The target is single-stranded DNA-binding protein from Thermotogota.

Target sequence: MSFFNKIILIGRLVRDPEERYTLSGTPVTTFTIAVDRVPRKNAPDDAQTTDFFRIVTFGRLAEFARTYLTKGRLVLVEGEMRMRRWETPTGEKRVSPEVVANVVRFMDRKPAETVSETEEELEIPEEDFSSDTFSEDEPPF

Starting binder sequence: GPEDRYTFEDVERFIAGFARKSPELYEAALRTYRLMRAEPQYAGNPEAIFRFLYAFRYLSPEQAREVYDILERLFAQ

Backbone model:
């Protein structure tokens, strides 16, 4: 049996982070990063596809993320994958994967705006954040 | 099939491709590859290593060295 849960990602923020607080007052900052998939080997002319990962930060890391992360920034994230359970307003049970970050490193912090000469708009899955509460999302131990 | 899976040789070939662009990026990618190969959880998994190193297409040499430093610290814990 494996008792290991570790994920390491490098990707770009698809929009500015969202901030909130847990019921106990702990800061929470969430953001989504886009990570390109490796093309399939020997597949004819595969279009490159992108995966989106929701990142959750707590406490001091959340304050740093809120302060320094903006849309388009390149980051390295290390953390643990959590399958967050929640319920829609109509009572449907849902499970959403999230990465609870232990480390967020900013790969390209810049005082001035940096924009790629060629920019492609990414399709971003809609997140249902309006039904989220943090009573179940307290920092893991 | 098996020929649809990336091998360590495929990953090494991908890394070698950086040498034309930047010898410094190549060295950082190669060091990172070796670091990951030394970790039990990645040592037998060329596809996991490749998925991580594929992001190096976006990195400057300085950024790639920073990734190495971060991983080294994470793996040392």
């Amino acid at each position: 049996m494996s008792f290991f849960n570790k994920i390491i990602l490098i990707g770009r923020l698809v929009r500015d982070p969202e901030e909130r607080y847990t019921l106990s007052g702990t800061p929470v900052t969430t953001f989504t990063i886009a990570v390109d998939r490796v093309p399939r080997k020997n597949a004819p002319d595969d279009a490159q596809t992108t995966d989106f990962f929701r990142i959750v930060t707590f406490g001091r890391l959340a304050e740093f993320a809120r302060t320094y992360l903006t849309k388009g920034r390149l980051v390295l994230v290390e953390g643990e994958m959590r399958m967050r359970r929640w319920e829609t307003p109509t009572g449907e049970k849902r499970v959403s994967p999230e990465v609870v970050a232990n480390v967020v490193r900013f790969m390209d912090r810049k005082p001035a705006e940096t924009v790629s000469e060629t920019e492609e708009e990414l399709e971003i899955p809609e997140e249902d954040f309006s039904s989220d509460t943090f009573s179940e999302d307290e920092p893991p131990f | 099939g098996p020929e649809d899976r990336y091998t360590f040789e495929d990953v090494e070939r991908f890394i070698a491709g950086f040498a034309r662009k930047s010898p410094e990026l190549y060295e950082a990618a190669l060091r990172t590859y070796r670091l990951m190969r030394a970790e039990p959880q990645y040592a037998g998994n060329p596809e996991a290593i490749f998925r991580f190193l594929y992001a190096f297409r976006y990195l400057s040499p300085e950024q790639a060295r920073e990734v190495y430093d971060i991983l080294e610290r994470l793996f040392a814990q």

All structures and binding effects described here come from computation, not experiment.

The first mutant, F56Y, adds a hydroxyl to the binder's Phe56, a helix 3 residue that only grazes the target's Ile10. Predicted binding is reduced relative to the parent, meaning the best design so far, here the starting one. The mutant cannot be placed reliably on the target, so its contacts offer no explanation.

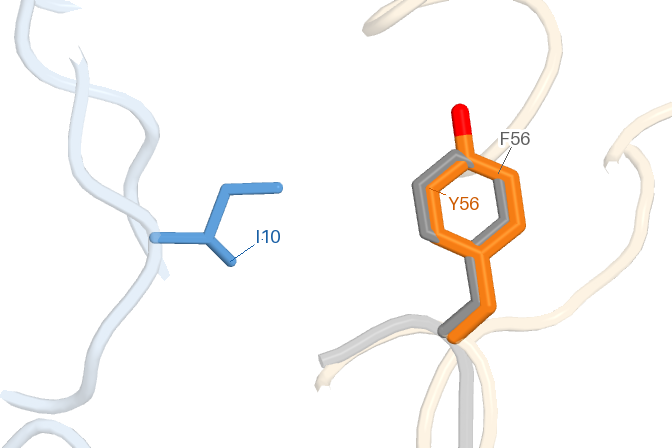
F56Y near target Ile10, overlaid on the parent's pose, with the old side chain gray, the new one orange and target residues blue. In every panel, a dashed line is a polar contact in that particular model; only those that persist from model to model count as bonds in the text.

Q63S shortens Gln63 in helix 4, which rests against the target's Met107 and hydrogen-bonds to its backbone. Predicted binding is essentially unchanged, and the parent stays. Serine preserves both interactions, although the binder's Phe52 loses touch with target Ile8 and Ile10, and its Val67 with Ile10. A short polar side chain seems sufficient for the local job.

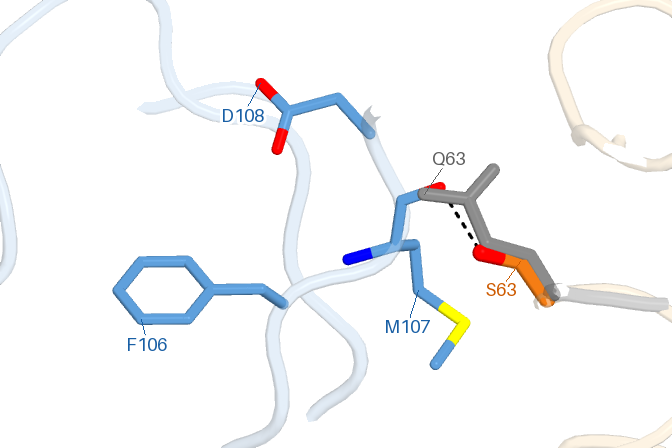
Q63S with target Phe106, Met107 and Asp108, the parent overlaid on the mutant's pose.

A55L enlarges Ala55 in helix 3, whose methyl group sits against the target's Ile10. This is expected to reduce affinity sharply. No dependable bound arrangement emerges, but a plausible reading is that the helix lies too close to the target's strand to leave room for leucine.

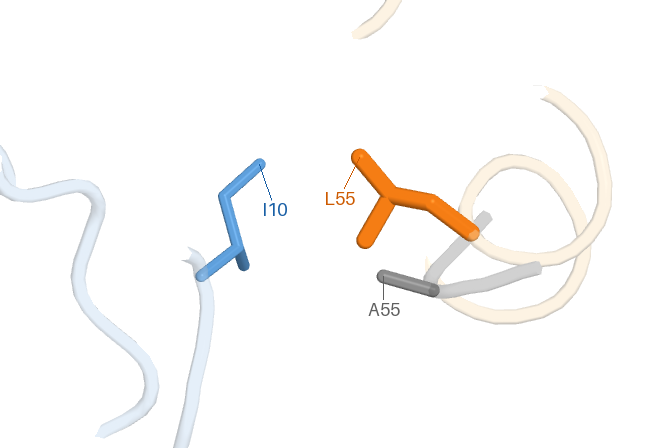
A55L beside target Ile10.

R51Q puts a neutral amide in place of Arg51, a helix 3 residue lying against the target's Val38. The replacement is predicted to strengthen binding greatly, and this mutant becomes the parent. Gln51 still touches Val38 and now hydrogen-bonds to the backbone of target Asp36 and Val38, while the binder's Tyr54 gains contact with Asp36. An amide can both donate and accept hydrogen bonds, which probably suits the backbone exposed where the target's strand becomes a loop.

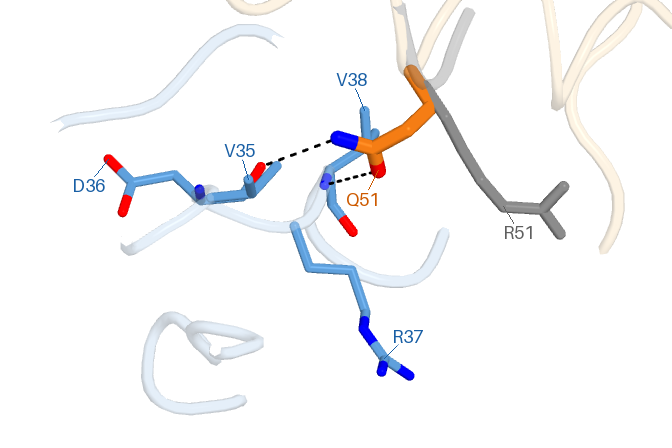
R51Q with target Val35, Asp36, Arg37 and Val38.

In helix 4, I70T makes Ile70 smaller and more polar where it meets the target's Leu76 and Arg105. Expected affinity stays about the same, and the replacement is not kept. Threonine reaches the same residues, suggesting that the full bulk of isoleucine is unnecessary.

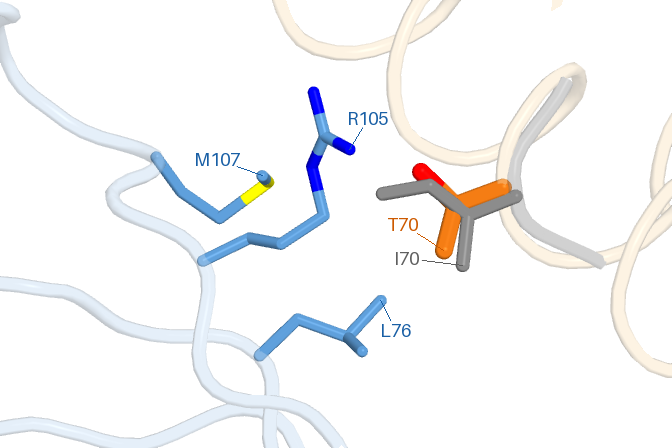
I70T with target Leu76, Arg105 and Met107.

R57E reverses the charge of Arg57 in helix 3, a salt-bridge partner of the target's Asp36. The mutant is predicted to bind more weakly. Glu57 finds no lasting contact with the target. The lost bridge is the likely cost, perhaps compounded by repulsion between the carboxylates.

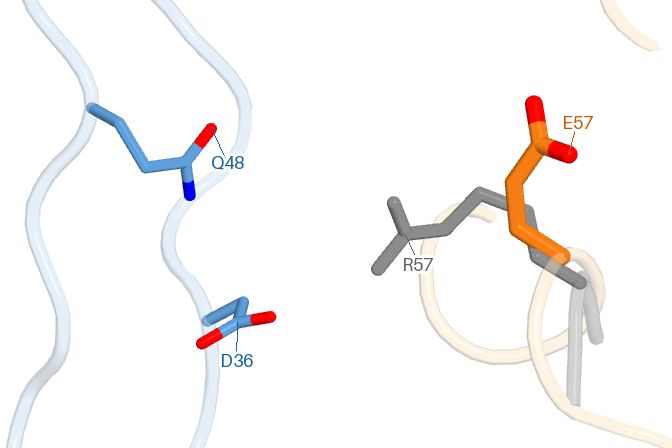
R57E with target Asp36 and Gln48.

L71W introduces a large aromatic group at Leu71 in helix 4, which touches the target's Ile8. Predicted binding is reduced. Tryptophan still meets Ile8, but contacts shift elsewhere: some form, while the binder's Tyr54 and Val67 part from target Asp36 and Ile10, respectively. The extra bulk may disturb how the helices sit.

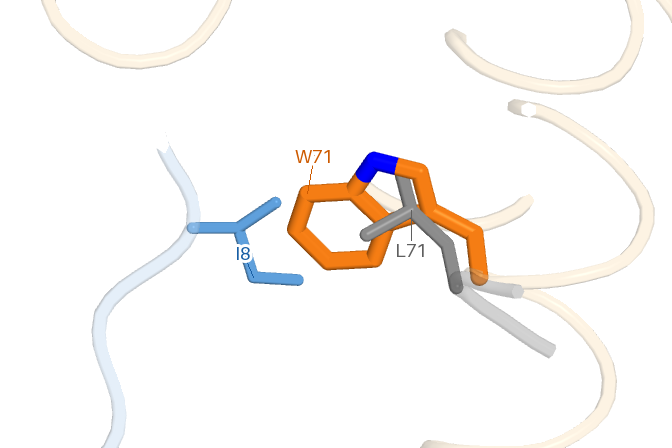
L71W beside target Ile8, the parent overlaid on the mutant's pose.

Y6S removes the ring of Tyr6, in the binder's N-terminal loop, which lies against target Val38 and Lys41 and hydrogen-bonds to the backbone of Pro39. A large drop in affinity is expected. Serine makes no persistent contact, and the backbone hydrogen bonds from binder Glu3 and Arg5 to target Asn42 and Lys41 also disappear. Tyrosine thus appears to hold the binder's loop against the target's, positioning its neighbors as well.

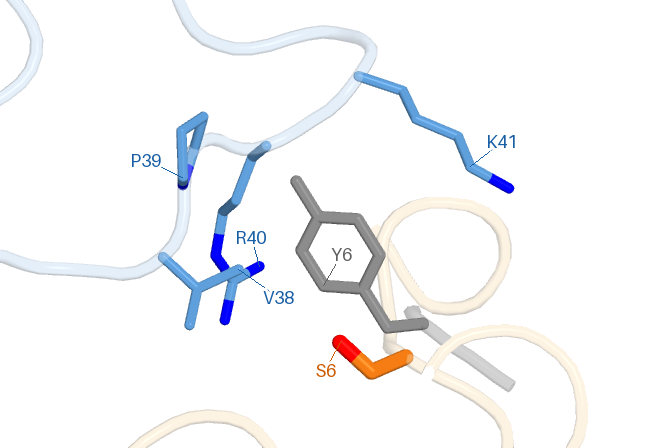
Y6S with target Val38, Pro39, Arg40 and Lys41.

Q51L places a hydrocarbon side chain at the binder's Gln51, which touches target Val38 and bonds to the backbone of Asp36 and Val38. This is predicted to weaken binding severely. Leucine retains the Val38 contact, but its side chain cannot hydrogen-bond. Since the residues are similar in size, glutamine's advantage probably lies in its polar tip.

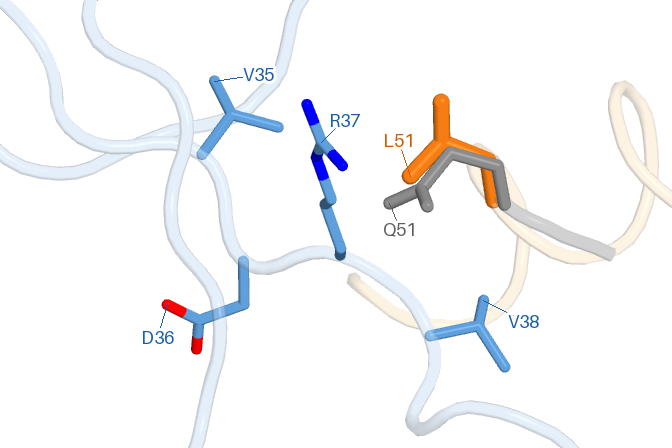
Q51L with target Val35 through Val38.

F52R brings a positive charge to Phe52 in helix 3, whose ring covers the target's Ile8 and Ile10. Predicted binding is greatly reduced. Arginine settles on no target residue, and the binder's Val67, Ile70 and Leu71 lose their respective contacts with target Ile10, Arg105 and Ile8. A charged group is presumably a poor match for this nonpolar strand surface, with effects that spread to helix 4.

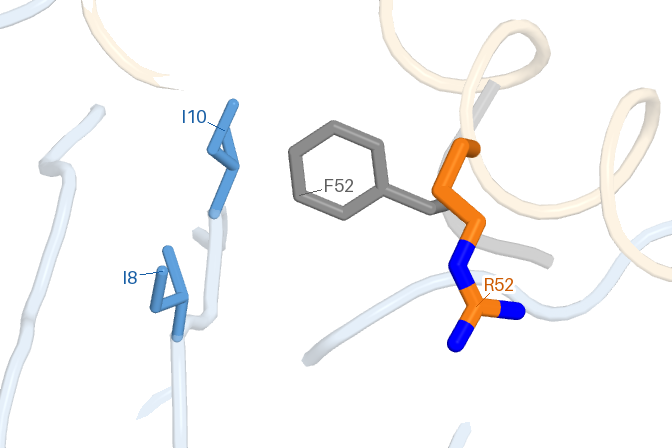
F52R beside target Ile8 and Ile10.

Q51H exchanges the amide of binder Gln51, bonded to the backbone of target Asp36 and Val38, for an imidazole ring. The replacement is expected to reduce affinity greatly. Histidine leans on the target's Arg37 instead, giving up those bonds and the Val38 contact. Polarity alone seems insufficient: the donor and acceptor probably need the reach and geometry that glutamine provides.

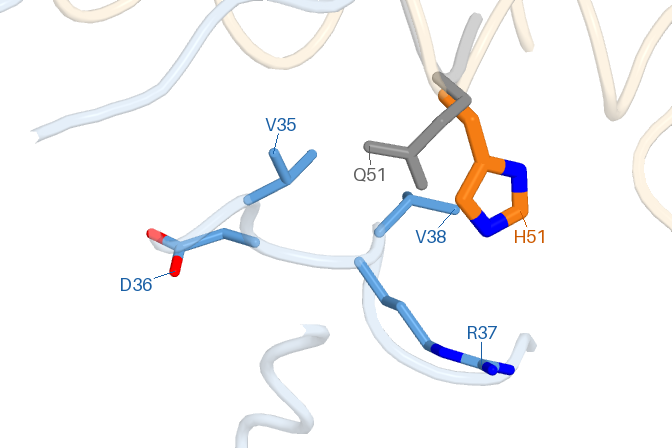
Q51H with target Val35 through Val38.

Y58N shortens Tyr58 in helix 3, which hydrogen-bonds to the target's Asp36. Predicted binding hardly moves, so tyrosine stays. Asparagine only brushes Asp36, while a salt bridge appears between binder Glu62 and target Arg109. Either the tyrosine's bond contributes little or gains elsewhere offset its loss.

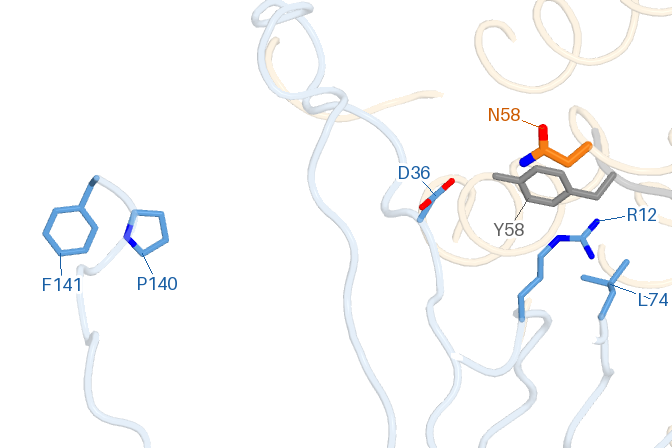
Y58N with target Arg12, Asp36, Leu74, Pro140 and Phe141.

D10H takes the negative charge from Asp10 in helix 1, which forms a salt bridge with the target's Lys41. It is predicted to weaken binding. Histidine has no stable partner, and the binder's N-terminal loop loses contacts with target Lys41 and Asn42. New interactions with target Arg40 apparently do not compensate, suggesting that the bridge helps align the loops.

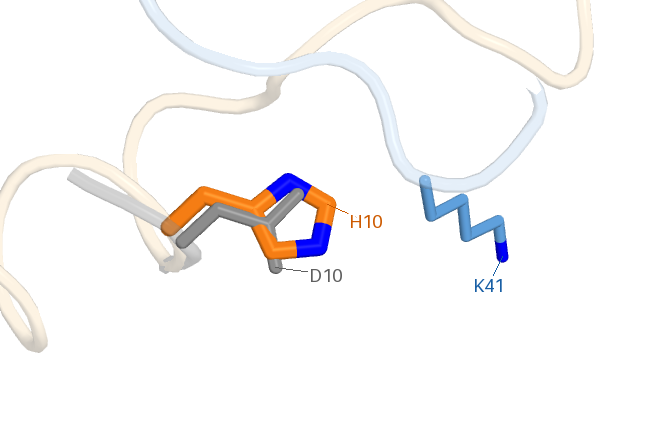
D10H beside target Lys41.

E3V puts a branched, nonpolar residue at Glu3, a binder loop position whose backbone hydrogen-bonds to the target's Asn42. Predicted binding is effectively unchanged, and the parent is retained. Valine makes the same bond, as is reasonable for an interaction that does not use the side chain.

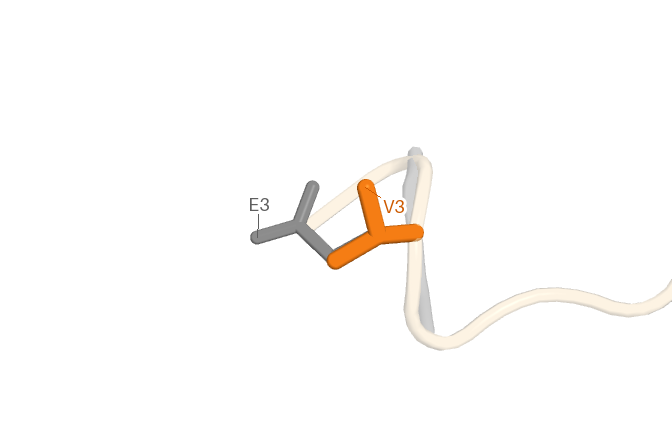
E3V, the parent overlaid on the mutant's pose, with no target residue near enough to draw.

Q63S is now made in the parent carrying R51Q, where binder Gln63 touches target Met107 and Asp108 and bonds to the Met107 backbone. Here it is expected to enhance affinity, and R51Q/Q63S becomes the parent. Serine keeps the Met107 interactions and releases Asp108, and the binder's Leu59 comes against Met107. The smaller residue may allow a closer fit, but that Leu59 contact also appears in mutants that fare worse. The contacts do not fully explain why a replacement that was neutral earlier helps in this background.

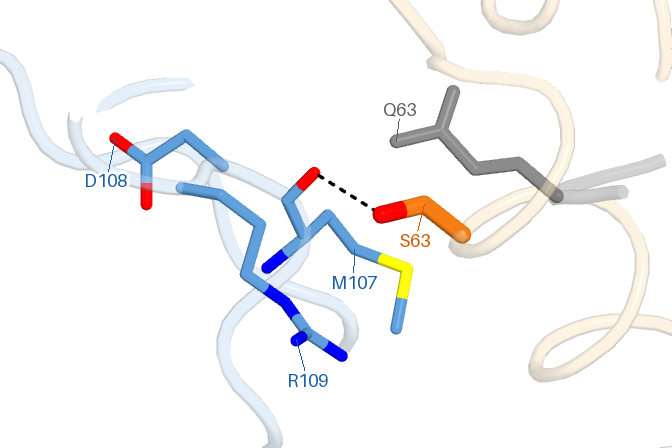
Q63S with target Met107, Asp108 and Arg109.

F52V keeps the binder's position 52 nonpolar but removes the ring that spans target Ile8 and Ile10. Predicted affinity falls steeply. Valine makes no sustained contact and the binder shifts, separating its Ala55 from target Ile10 and its Tyr54 from Asp36, and breaking its Tyr6 bond to the Lys41 backbone. Together with F52R, this suggests that the site needs both size and nonpolar character.

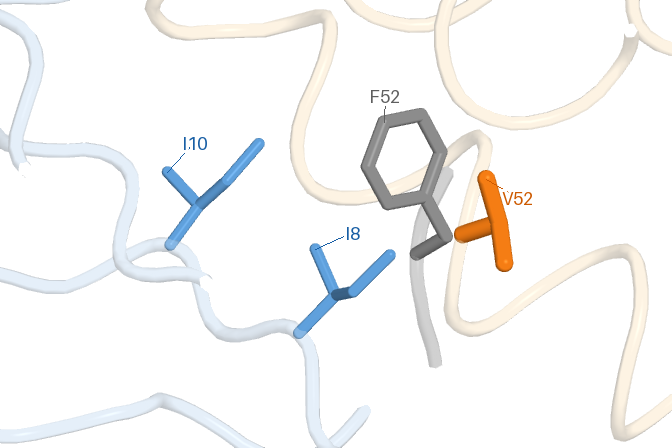
F52V beside target Ile8 and Ile10.

E3D preserves the charge but shortens binder Glu3, whose backbone bonds to the target's Asn42. No appreciable change in binding is predicted, and the replacement is dropped. Aspartate only skims target Lys41 and Asn42, so even the backbone bond at this position looks dispensable.

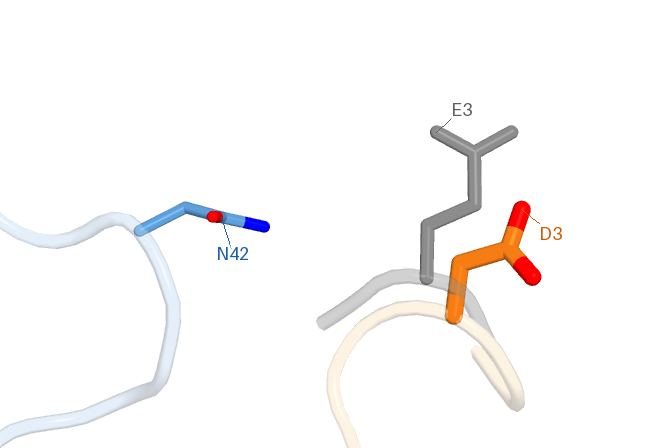
E3D near target Asn42.

Y54W widens the ring of Tyr54 in helix 3, which lies along the target's Asp36, Arg37, Val38 and Pro39. Predicted binding is about level with that of the parent, which stays. Tryptophan covers Asp36, Val38 and Pro39 and hydrogen-bonds to the Arg37 backbone. Either aromatic residue seems to serve, and an added hydrogen bond need not bring a net gain.

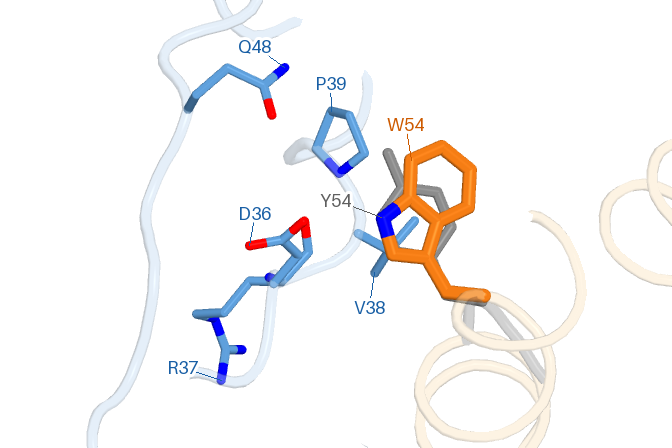
Y54W with target Asp36 through Pro39, and Gln48.

The best design overall is R51Q/Q63S, whose predicted binding is greatly improved over the start and whose interface is modelled with confidence.

Final binder sequence: GPEDRYTFEDVERFIAGFARKSPELYEAALRTYRLMRAEPQYAGNPEAIFQFLYAFRYLSPESAREVYDILERLFAQ

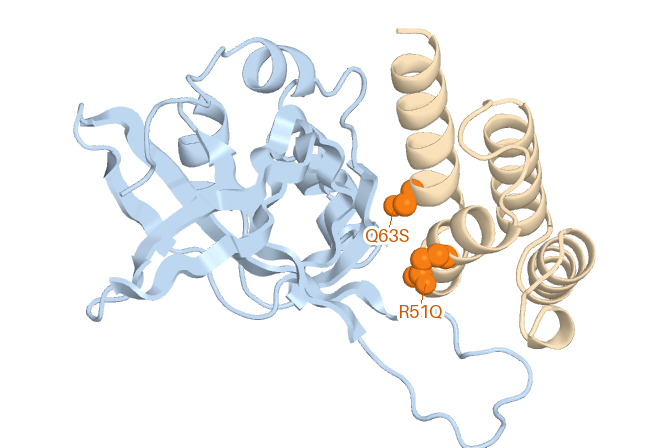
The final complex, with the target pale blue, the binder pale orange and the side chains changed by R51Q/Q63S as orange spheres.

The predictions favor a binder that holds the target's segment from Asp36 to Lys41 while covering the nonpolar strand surface at Ile8 and Ile10. For the segment, they favor glutamine at binder position 51 to pair with the backbone, tyrosine at 6 to anchor the loop, and a broad aromatic ring at 54. Binder Asp10 and Arg57 supply the opposite charges for target Lys41 and Asp36. For the strand surface, they favor a large nonpolar ring at binder position 52, a small residue at 55, and leucine over tryptophan at 71. Serine at 63 suits the target's Met107, with a benefit seen only alongside Gln51.

Binder positions 3, 58 and 70 tolerate the replacements tried. The choices to avoid, on these predictions, are arginine, leucine or histidine at 51, a charged or small residue at 52, added bulk at 55 or 71, a hydroxyl on Phe56, and loss of the Tyr6 ring or the salt bridges at 10 and 57.